# How a two-helix minibinder meets a lactadherin-like target

The starting design is a 68-residue minibinder that rests two helices and an N-terminal loop against a lactadherin-like protein from Lytechinus variegatus. All structures and binding outcomes here come from prediction, not from measurement.

Target sequence, possibly a single domain: MGVKDGRIPNSRLTSSSVWPSNSVSMGRLDFELVAGAWLAAEDDSDPWVKIDLGKPSYVTGVIVQGRNRPISPYYRQWVTSVYISHSLDDIDWVFALEQECGTKKVYAANFDFNSHVTLLFPGPINARYVRIHPITHHEHPSMRFEVLGGHNITTR

Starting design: HLRGFSIRELKDIIKYLREDIKKVERKLKEAKKNGSSSDNIEILEEALKNAKEEKRMTKKRLEYLESQ

A model of the two together, with the target as the first chain:
């Protein structure tokens, strides 16, 4: 839904923190220029990225990806599990929940630096804002991401 | 974070950053020539800014270690 292809501008991507050379826009899916991902600051105990879709939209999930430096063997990092939350107003936030116990759902995320991992909600949700919250990581909480939207066409 | 890299590793990282900066500069020039949207140009400009900051920080750490 516009993170990878730039339809969502830099101003609509924010985060809890950034490593100085790895701003949140470096975390666009399949972005391979330089930094290779968004990086949370080392002292951030509750890291997240936030995507503002600009308007309420049907959202089906996200894609997550690790950090890739195309020609460099250094800084291969990835997030291994996440929570996902969403909001209509940037004030009231709803976490995706485990269906049986109602606790925050722990999504298994990346297992390498470059593969896409698709994380789906049980059904489409109505949201303007989506947050992805790294829980565990390999080396550093570093991530590339995209938001998946279903067709919300109420056509006949 | 730069802690833990040797002088040799920092030199390698700087070498890769120089190549990446050249790549982004070429893409930015092409995007401006082709009339890409202002949003897409801002993405490339941010990438260049981040790359130059990483290079600056890496060089500063290298200079510190070489002065020890």
């Amino acid at each position: 839904m516009g993170v990878k292809d730039g339809r969502i501008p830099n101003s609509r991507l924010t985060s809890s923190s950034v490593w100085p050379s790895n701003s949140v826009s470096m975390g666009r899916l399949d972005f391979e220029l330089v930094a290779g991902a968004w990086l949370a600051a080392e002292d951030d105990s509750d890291p997240w990225v936030k995507i503002d879709l600009g308007k309420p939209s049907y959202v089906t999930g996200v894609i997550v990806q690790g950090r890739n430096r195309p020609i460099s063997p250094y800084y291969r990092q990835w997030v291994t599990s996440v929570y996902i939350s969403h909001s209509l107003d940037d004030i009231d936030w709803v976490f995706a929940l485990e269906q049986e116990c109602g606790t925050k759902k722990v999504y298994a995320a990346n297992f390498d630096f470059n593969s896409h991992v698709t994380l789906l909600f049980p059904g489409p949700i109505n949201a303007r804002y989506v947050r992805i919250h790294p829980i565990t990581h390999h080396e550093h909480p570093s991530m590339r991401f995209e938001v998946l939207g279903g067709h919300n066409i109420t056509t006949r | 974070h730069l802690r833990g890299f040797s002088i040799r590793e920092l030199k390698d990282i700087i070498k890769y950053l120089r190549e990446d900066i050249k790549k982004v500069e070429r893409k930015l020039k092409e995007a401006k020539k082709n009339g890409s949207s202002s949003d897409n140009i801002e993405i490339l400009e941010e990438a260049l800014k981040n790359a130059k900051e990483e290079k600056r920080m890496t060089k500063k750490r290298l200079e510190y270690l070489e002065s020890q």

The binder's loop meets target Trp19, Tyr74 and Tyr75. Helix 1 runs from those tyrosines toward target Leu33 and Val34, while helix 2 crosses target Phe31, Met26 and Ser23 to reach Pro20.

## Along both helices

Q: Trial 1 makes Y16T, I43S and N50Y. Binder Tyr16 lies along target Ile71 through Tyr74, Ile43 meets target Arg28 and Phe31, and Asn50 hydrogen-bonds to target Ser23. Would you rate the set positive, negative or null for predicted affinity?

A: Negative, most likely, so the start remains the running best. No reliable pose emerges. Lost nonpolar surface at position 43 or a disrupted hydrogen bond at 50 could contribute.

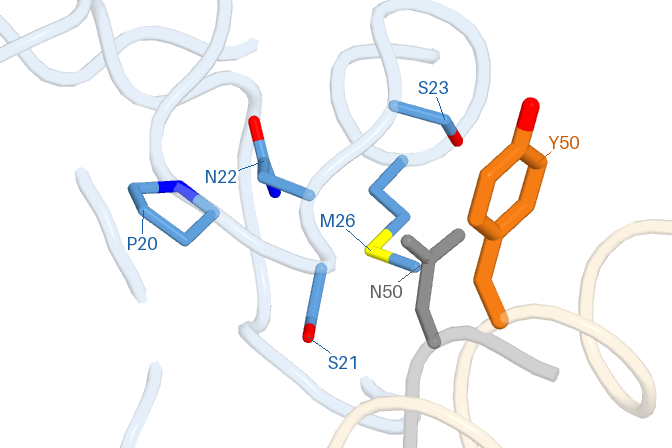
N50Y near target Ser21, Ser23 and Met26, with the old side chain gray, the new one orange and target residues blue. Throughout, dashed lines are the polar contacts of just the one model drawn; the text goes by what most predictions agree on, which may be fewer bonds.

Q: Trial 2 makes Y16H, I43V and A47R. Alongside the same Tyr16 and Ile43, it replaces binder Ala47, which sits against target Met26 and Phe31. Is predicted binding better or worse than the running best?

A: Far worse, with no dependable placement. Arginine may be too large and polar for alanine's hydrophobic spot, though its effect is not isolated.

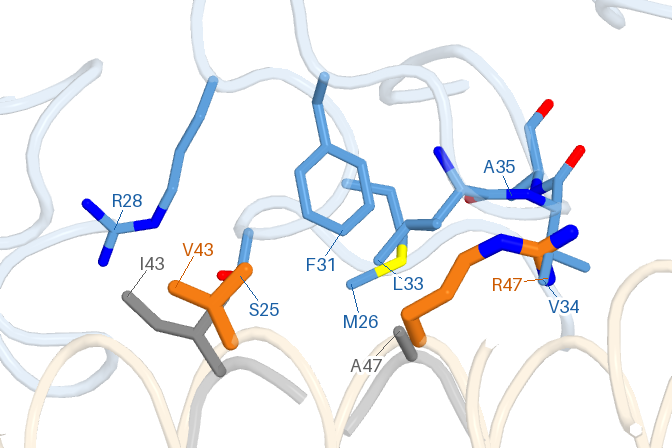
A47R and I43V overlaid on the earlier pose, near target Met26, Arg28 and Phe31.

Q: Trial 3 makes E9V, D20V and V24R. Binder Glu9, Asp20 and Val24 touch target Tyr74, Val34 and Leu33, respectively. Up, down or flat: modelled binding afterward?

A: Sharply down, and the docking is uncertain. Putting a charge beside the target's leucine may hurt, as may removing the binder's aspartate.

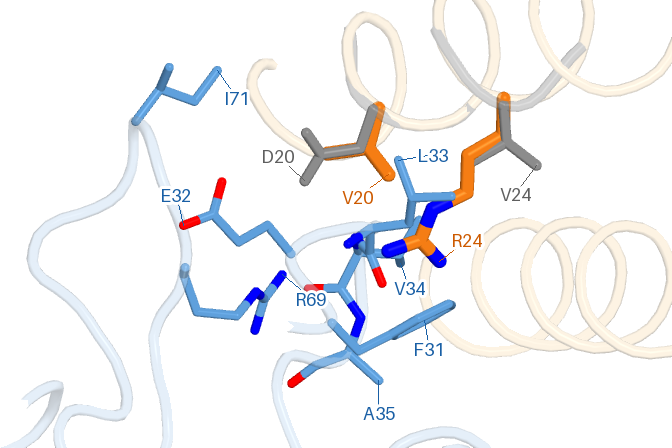
D20V and V24R overlaid on the earlier pose, near target Leu33, Val34 and Arg69.

Q: Trial 4 makes K23N, I43G and L44V. Binder Lys23 rests on target Leu33, which Leu44 only grazes, and Ile43 meets target Arg28 and Phe31. Is this variant predicted to be a stronger binder?

A: No, it is predicted to be weaker, without a trustworthy pose. Glycine removes a packing side chain, and all three replacements tend to favor helices less, so both contact and shape may suffer.

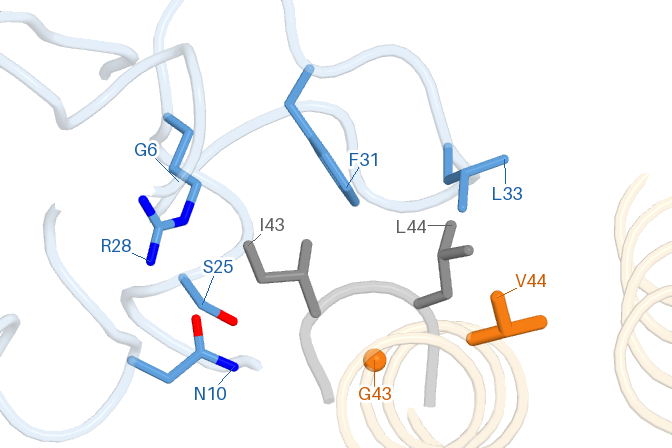
I43G and L44V near target Arg28, Phe31 and Leu33.

Q: Trial 5 makes E46L and E54N. Binder Glu46 hydrogen-bonds to target Ser23, and Glu54 forms a salt bridge with target Arg69. How would you evaluate the effect on affinity?

A: Predicted affinity decreases greatly, leaving no clear binding arrangement. The likely cost is polar: leucine's side chain cannot hydrogen-bond, and neutral asparagine cannot form a salt bridge.

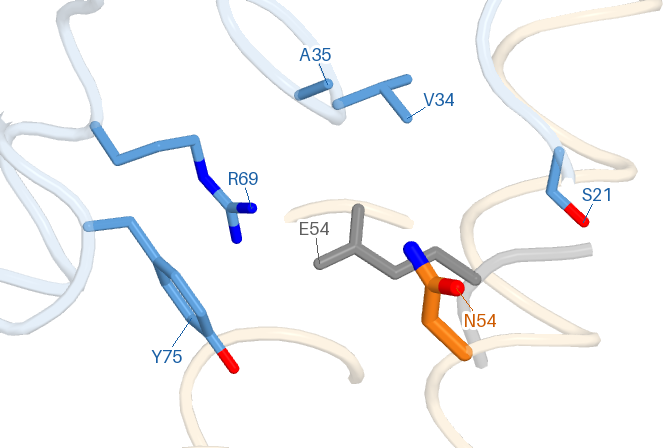
E54N near target Ser21, Ala35 and Arg69.

Q: Trial 6 makes F5M, Y16I and I43F. Binder Phe5 touches target Tyr74 and Tyr75, Tyr16 spans target Ile71 through Tyr74, and Ile43 meets target Arg28 and Phe31. Do you rate these positive, negative or null for predicted affinity?

A: Positive, most likely, and all three enter the running best. Binder Met5 keeps only target Tyr75 and Ile16 only target Ile71, but Phe43 spreads over target Ser25, Met26, Arg28 and Phe31. Binder Asp20 gains a hydrogen bond to the target's Val34 backbone, while binder Asp12 and Ile13 leave target Tyr74. The broad ring plausibly covers its patch better, although no single change can take the credit.

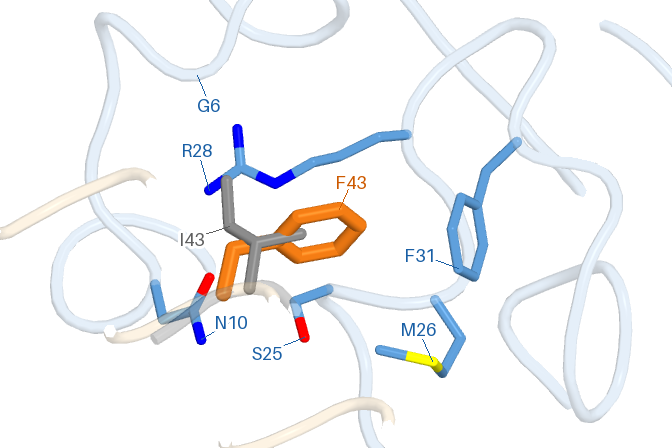
I43F near target Ser25, Met26, Arg28 and Phe31.

## The far end of helix 2 and the N-terminal loop

Q: Trial 7 makes E54S alone, replacing the binder glutamate that pairs with target Arg69. Does this leave predicted binding better or worse than the running best?

A: Much worse, and the binder cannot be placed reliably. Serine is short and neutral, suggesting that this site needs glutamate's charge, its reach or both.

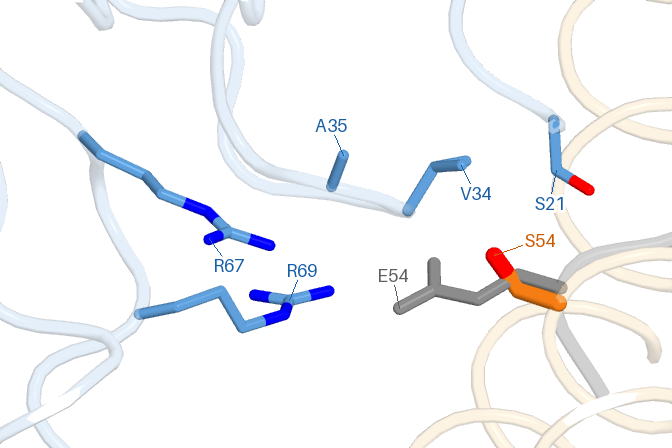
E54S near target Ala35, Arg67 and Arg69.

Q: Trial 8 makes E53G, where binder Glu53 leans on target Ser21. Is modelled binding up, down or flat?

A: Up, and the change is carried forward. Gly53 hardly reaches target Ser21. Binder Asn50 leaves that serine, gaining contact with target Met26 and a hydrogen bond to the target's Ser23 backbone, while Phe43 adds target Asn10. Removing the side chain may let helix 2 settle better, outweighing glycine's usual cost in a helix.

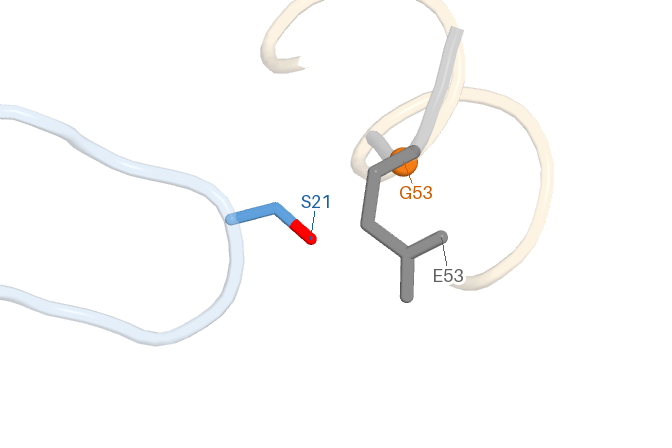
E53G beside target Ser21.

Q: Trial 9 makes R3F, where binder Arg3 just brushes target Tyr74. Is the variant a stronger binder?

A: No, it is predicted to bind about as well, and Arg3 stays. Phe3 makes no lasting target contact, so its ring probably has little to contribute.

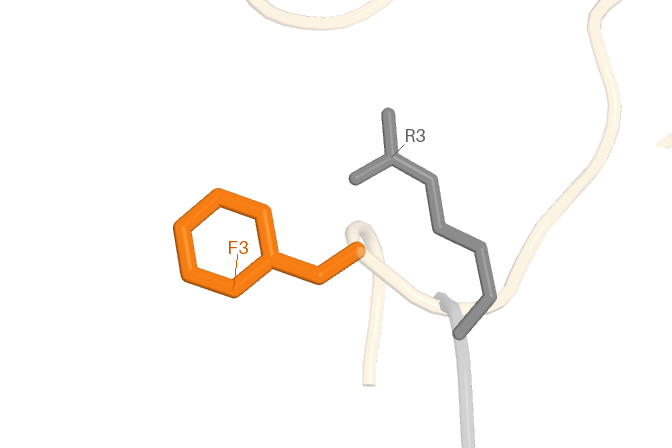
R3F with the old binder laid onto the new pose and no target residue near enough to draw.

## Polar contacts and the target's tyrosine patch

Q: Trial 10 makes E46P, N50H and E54Q. Binder Glu46 now hydrogen-bonds to target Asn10 and Ser25, Asn50 bonds to target Ser23, and Glu54 pairs with target Arg69. What is the effect on affinity?

A: Computed affinity decreases steeply, with no settled pose. Proline may distort the helix, histidine may misfit asparagine's hydrogen bonds, and glutamine lacks the charge. Their shares cannot be separated.

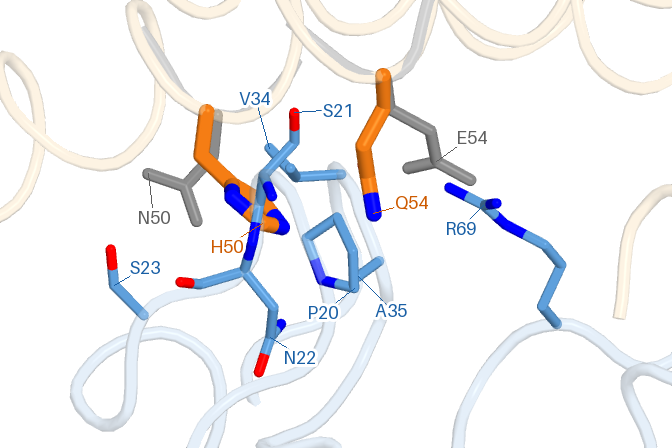
N50H and E54Q overlaid on the earlier pose, near target Asn22, Ser23 and Arg69.

Q: Trial 11 makes D20M, V24L and E46R. Binder Asp20 hydrogen-bonds to the target's Val34 backbone, Val24 skims target Leu33 and Val34, and Glu46 bonds to target Asn10 and Ser25. Positive, negative or null for predicted affinity?

A: Strongly negative, most likely, and no convincing complex appears. Methionine cannot reproduce aspartate's hydrogen bond, and arginine offers donors where glutamate offers acceptors, so both polar sites may be disrupted.

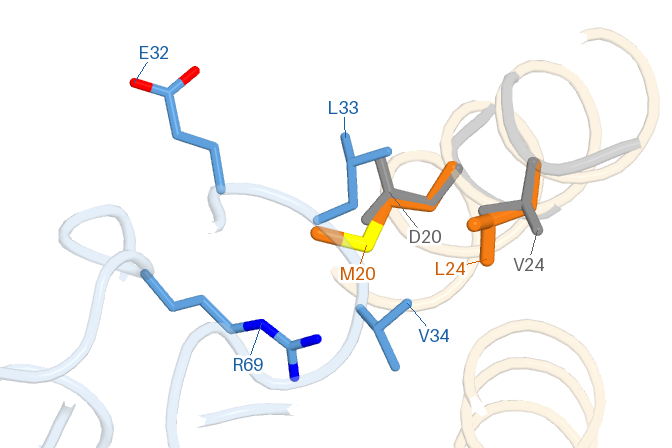
D20M and V24L overlaid on the earlier pose, near target Leu33, Val34 and Arg69.

Q: Trial 12 makes G4S and E9M. Binder Gly4 lightly touches target Tyr74, and Glu9 grazes target Ser72 through Tyr74. Is expected binding better or worse than the running best?

A: Far worse. Binder Met9 lies against target Tyr74 and Tyr75, and binder Asp12 and Ile13 regain target Tyr74. However, binder Ser4 has no stable partner, Met5 loses target Tyr75, and Lys23 loses target Leu33. The methionines may compete for one patch, but the contacts do not explain so large a drop.

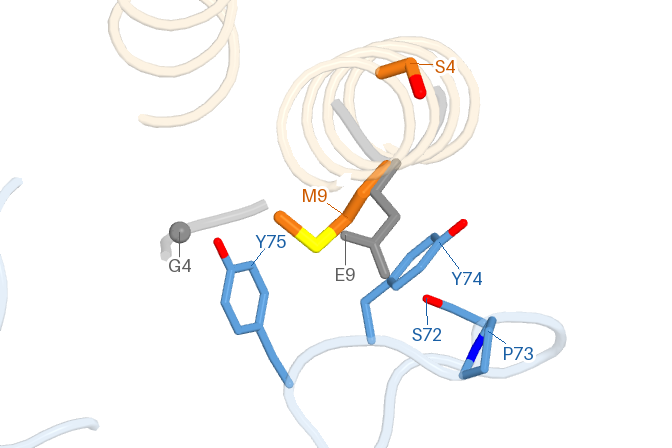
E9M and G4S near target Ser72, Pro73, Tyr74 and Tyr75.

Q: Trial 13 makes E9D, E46V and E54K. Binder Glu9 skims target Ser72 through Tyr74, Glu46 bonds to target Asn10 and Ser25, and Glu54 pairs with target Arg69. Up, down or flat: predicted binding?

A: Down by a wide margin, with the pose unresolved. Lysine probably repels the target's arginine, and valine cannot supply glutamate's hydrogen bonds.

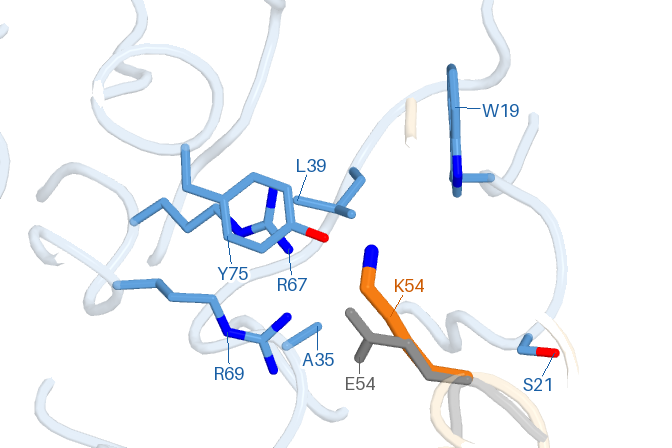
E54K overlaid on the earlier pose, near target Ala35, Arg67 and Arg69.

## The start of helix 2 and its neighbors

Q: Trial 14 makes V24I and D39N. Binder Val24 scarcely reaches target Leu33 and Val34, while Asp39 rests on target Pro9. Is this variant a stronger binder?

A: Yes, it is predicted to be stronger and becomes the running best. Binder Ile24 settles against target Leu33, and Asn39 keeps target Pro9 while hydrogen-bonding to the target's Gly6 and Arg7 backbone. Binder Leu17 also gains target Val34, Asp20 forms a salt bridge with target Arg69, and the binder's Glu42 backbone bonds to target Asn10. Either change could help: isoleucine adds nonpolar reach, and asparagine can donate hydrogen bonds that aspartate cannot.

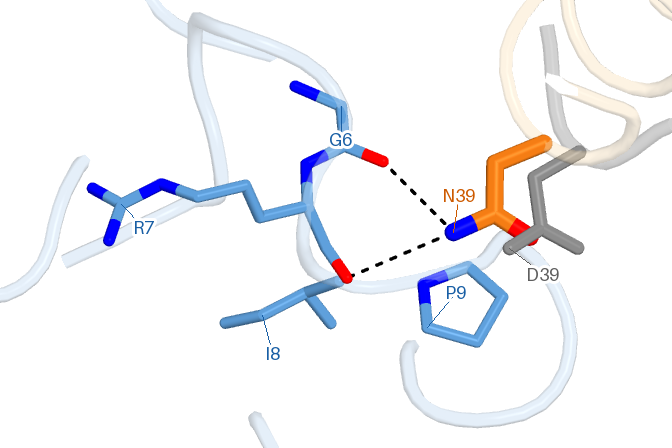
D39N beside target Gly6, Arg7, Ile8 and Pro9.

Q: Trial 15 makes G4V and N39F. The binder's Gly4 backbone now hydrogen-bonds to target Tyr74, and Asn39 bonds to target Gly6 and Arg7. How does affinity respond?

A: Predicted affinity decreases greatly. Binder Val4 holds no consistent contact, and Phe39 touches target Gly6, Pro9 and Arg28 without asparagine's hydrogen bonds. Binder Ile24 loses target Leu33, binder Glu42 loses target Asn10, and Glu46 switches a bond from target Ser25 to Ser23. New packing, including binder Arg3 on target Tyr74, apparently cannot repay these losses.

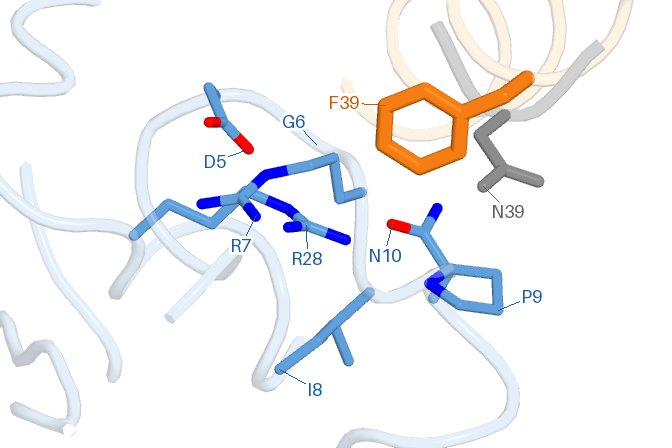
N39F near target Gly6, Arg7, Pro9 and Arg28.

Q: Trial 16 makes E46N and A47V. Binder Glu46 bonds to target Asn10 and Ser25, and Ala47 nestles against target Met26. Would you rate the pair positive, negative or null for predicted affinity?

A: Strongly negative, most likely, with no reliable docking. Asparagine may fall short of glutamate's partners, and branched valine may crowd the target's methionine.

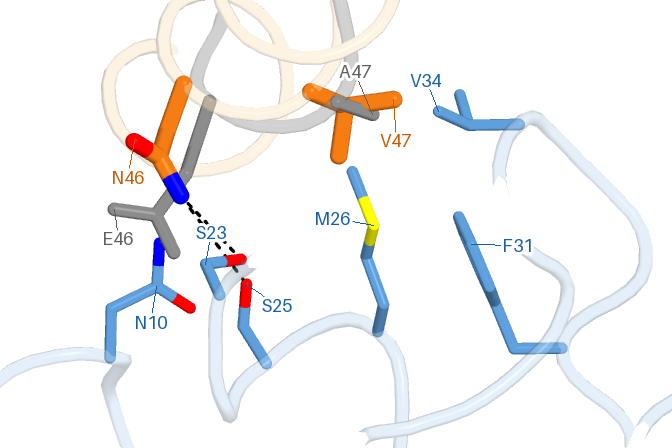
E46N and A47V near target Asn10, Ser25 and Met26.

## The whole interface

The overall best comes from trial 14. It carries F5M, Y16I, V24I, D39N, I43F and E53G, and is predicted to bind far better than the start, with a confidently modelled interface.

Final design: HLRGMSIRELKDIIKILREDIKKIERKLKEAKKNGSSSNNIEFLEEALKNAKGEKRMTKKRLEYLESQ

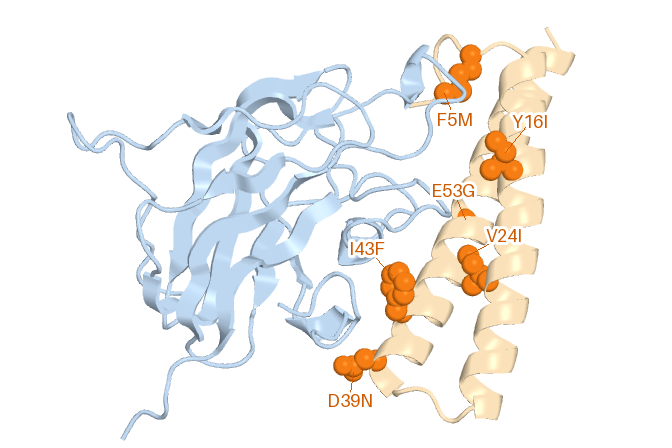
The final complex, with the target pale blue, the binder pale orange and side chains that differ from the start as orange spheres.

On binder helix 2, the predictions favor Phe43 over target Met26 and Phe31, with small Ala47 beside it and polar residues on either side. Binder Asn39 meets the target's backbone, Glu46 reaches target Asn10 and Ser25, and Asn50 holds target Ser23. Binder Glu54 faces the target's arginines, pairing with Arg67 in the final model. Single changes support glutamate at 54 and glycine at 53, while the other preferences are inferred from combinations.

Elsewhere on the binder, the predictions favor nonpolar Met5 and Ile13 at the target's tyrosines, Ile16 on target Ile71, and Ile24 on target Leu33. Acidic Asp20 engages both the target's Val34 backbone and its Arg69.

The predictions discourage removing or reversing the charge at binder position 54 and, less certainly, shrinking 43, enlarging 4 or 47, or replacing the hydrogen-bonding side chains at 20, 39, 46 and 50.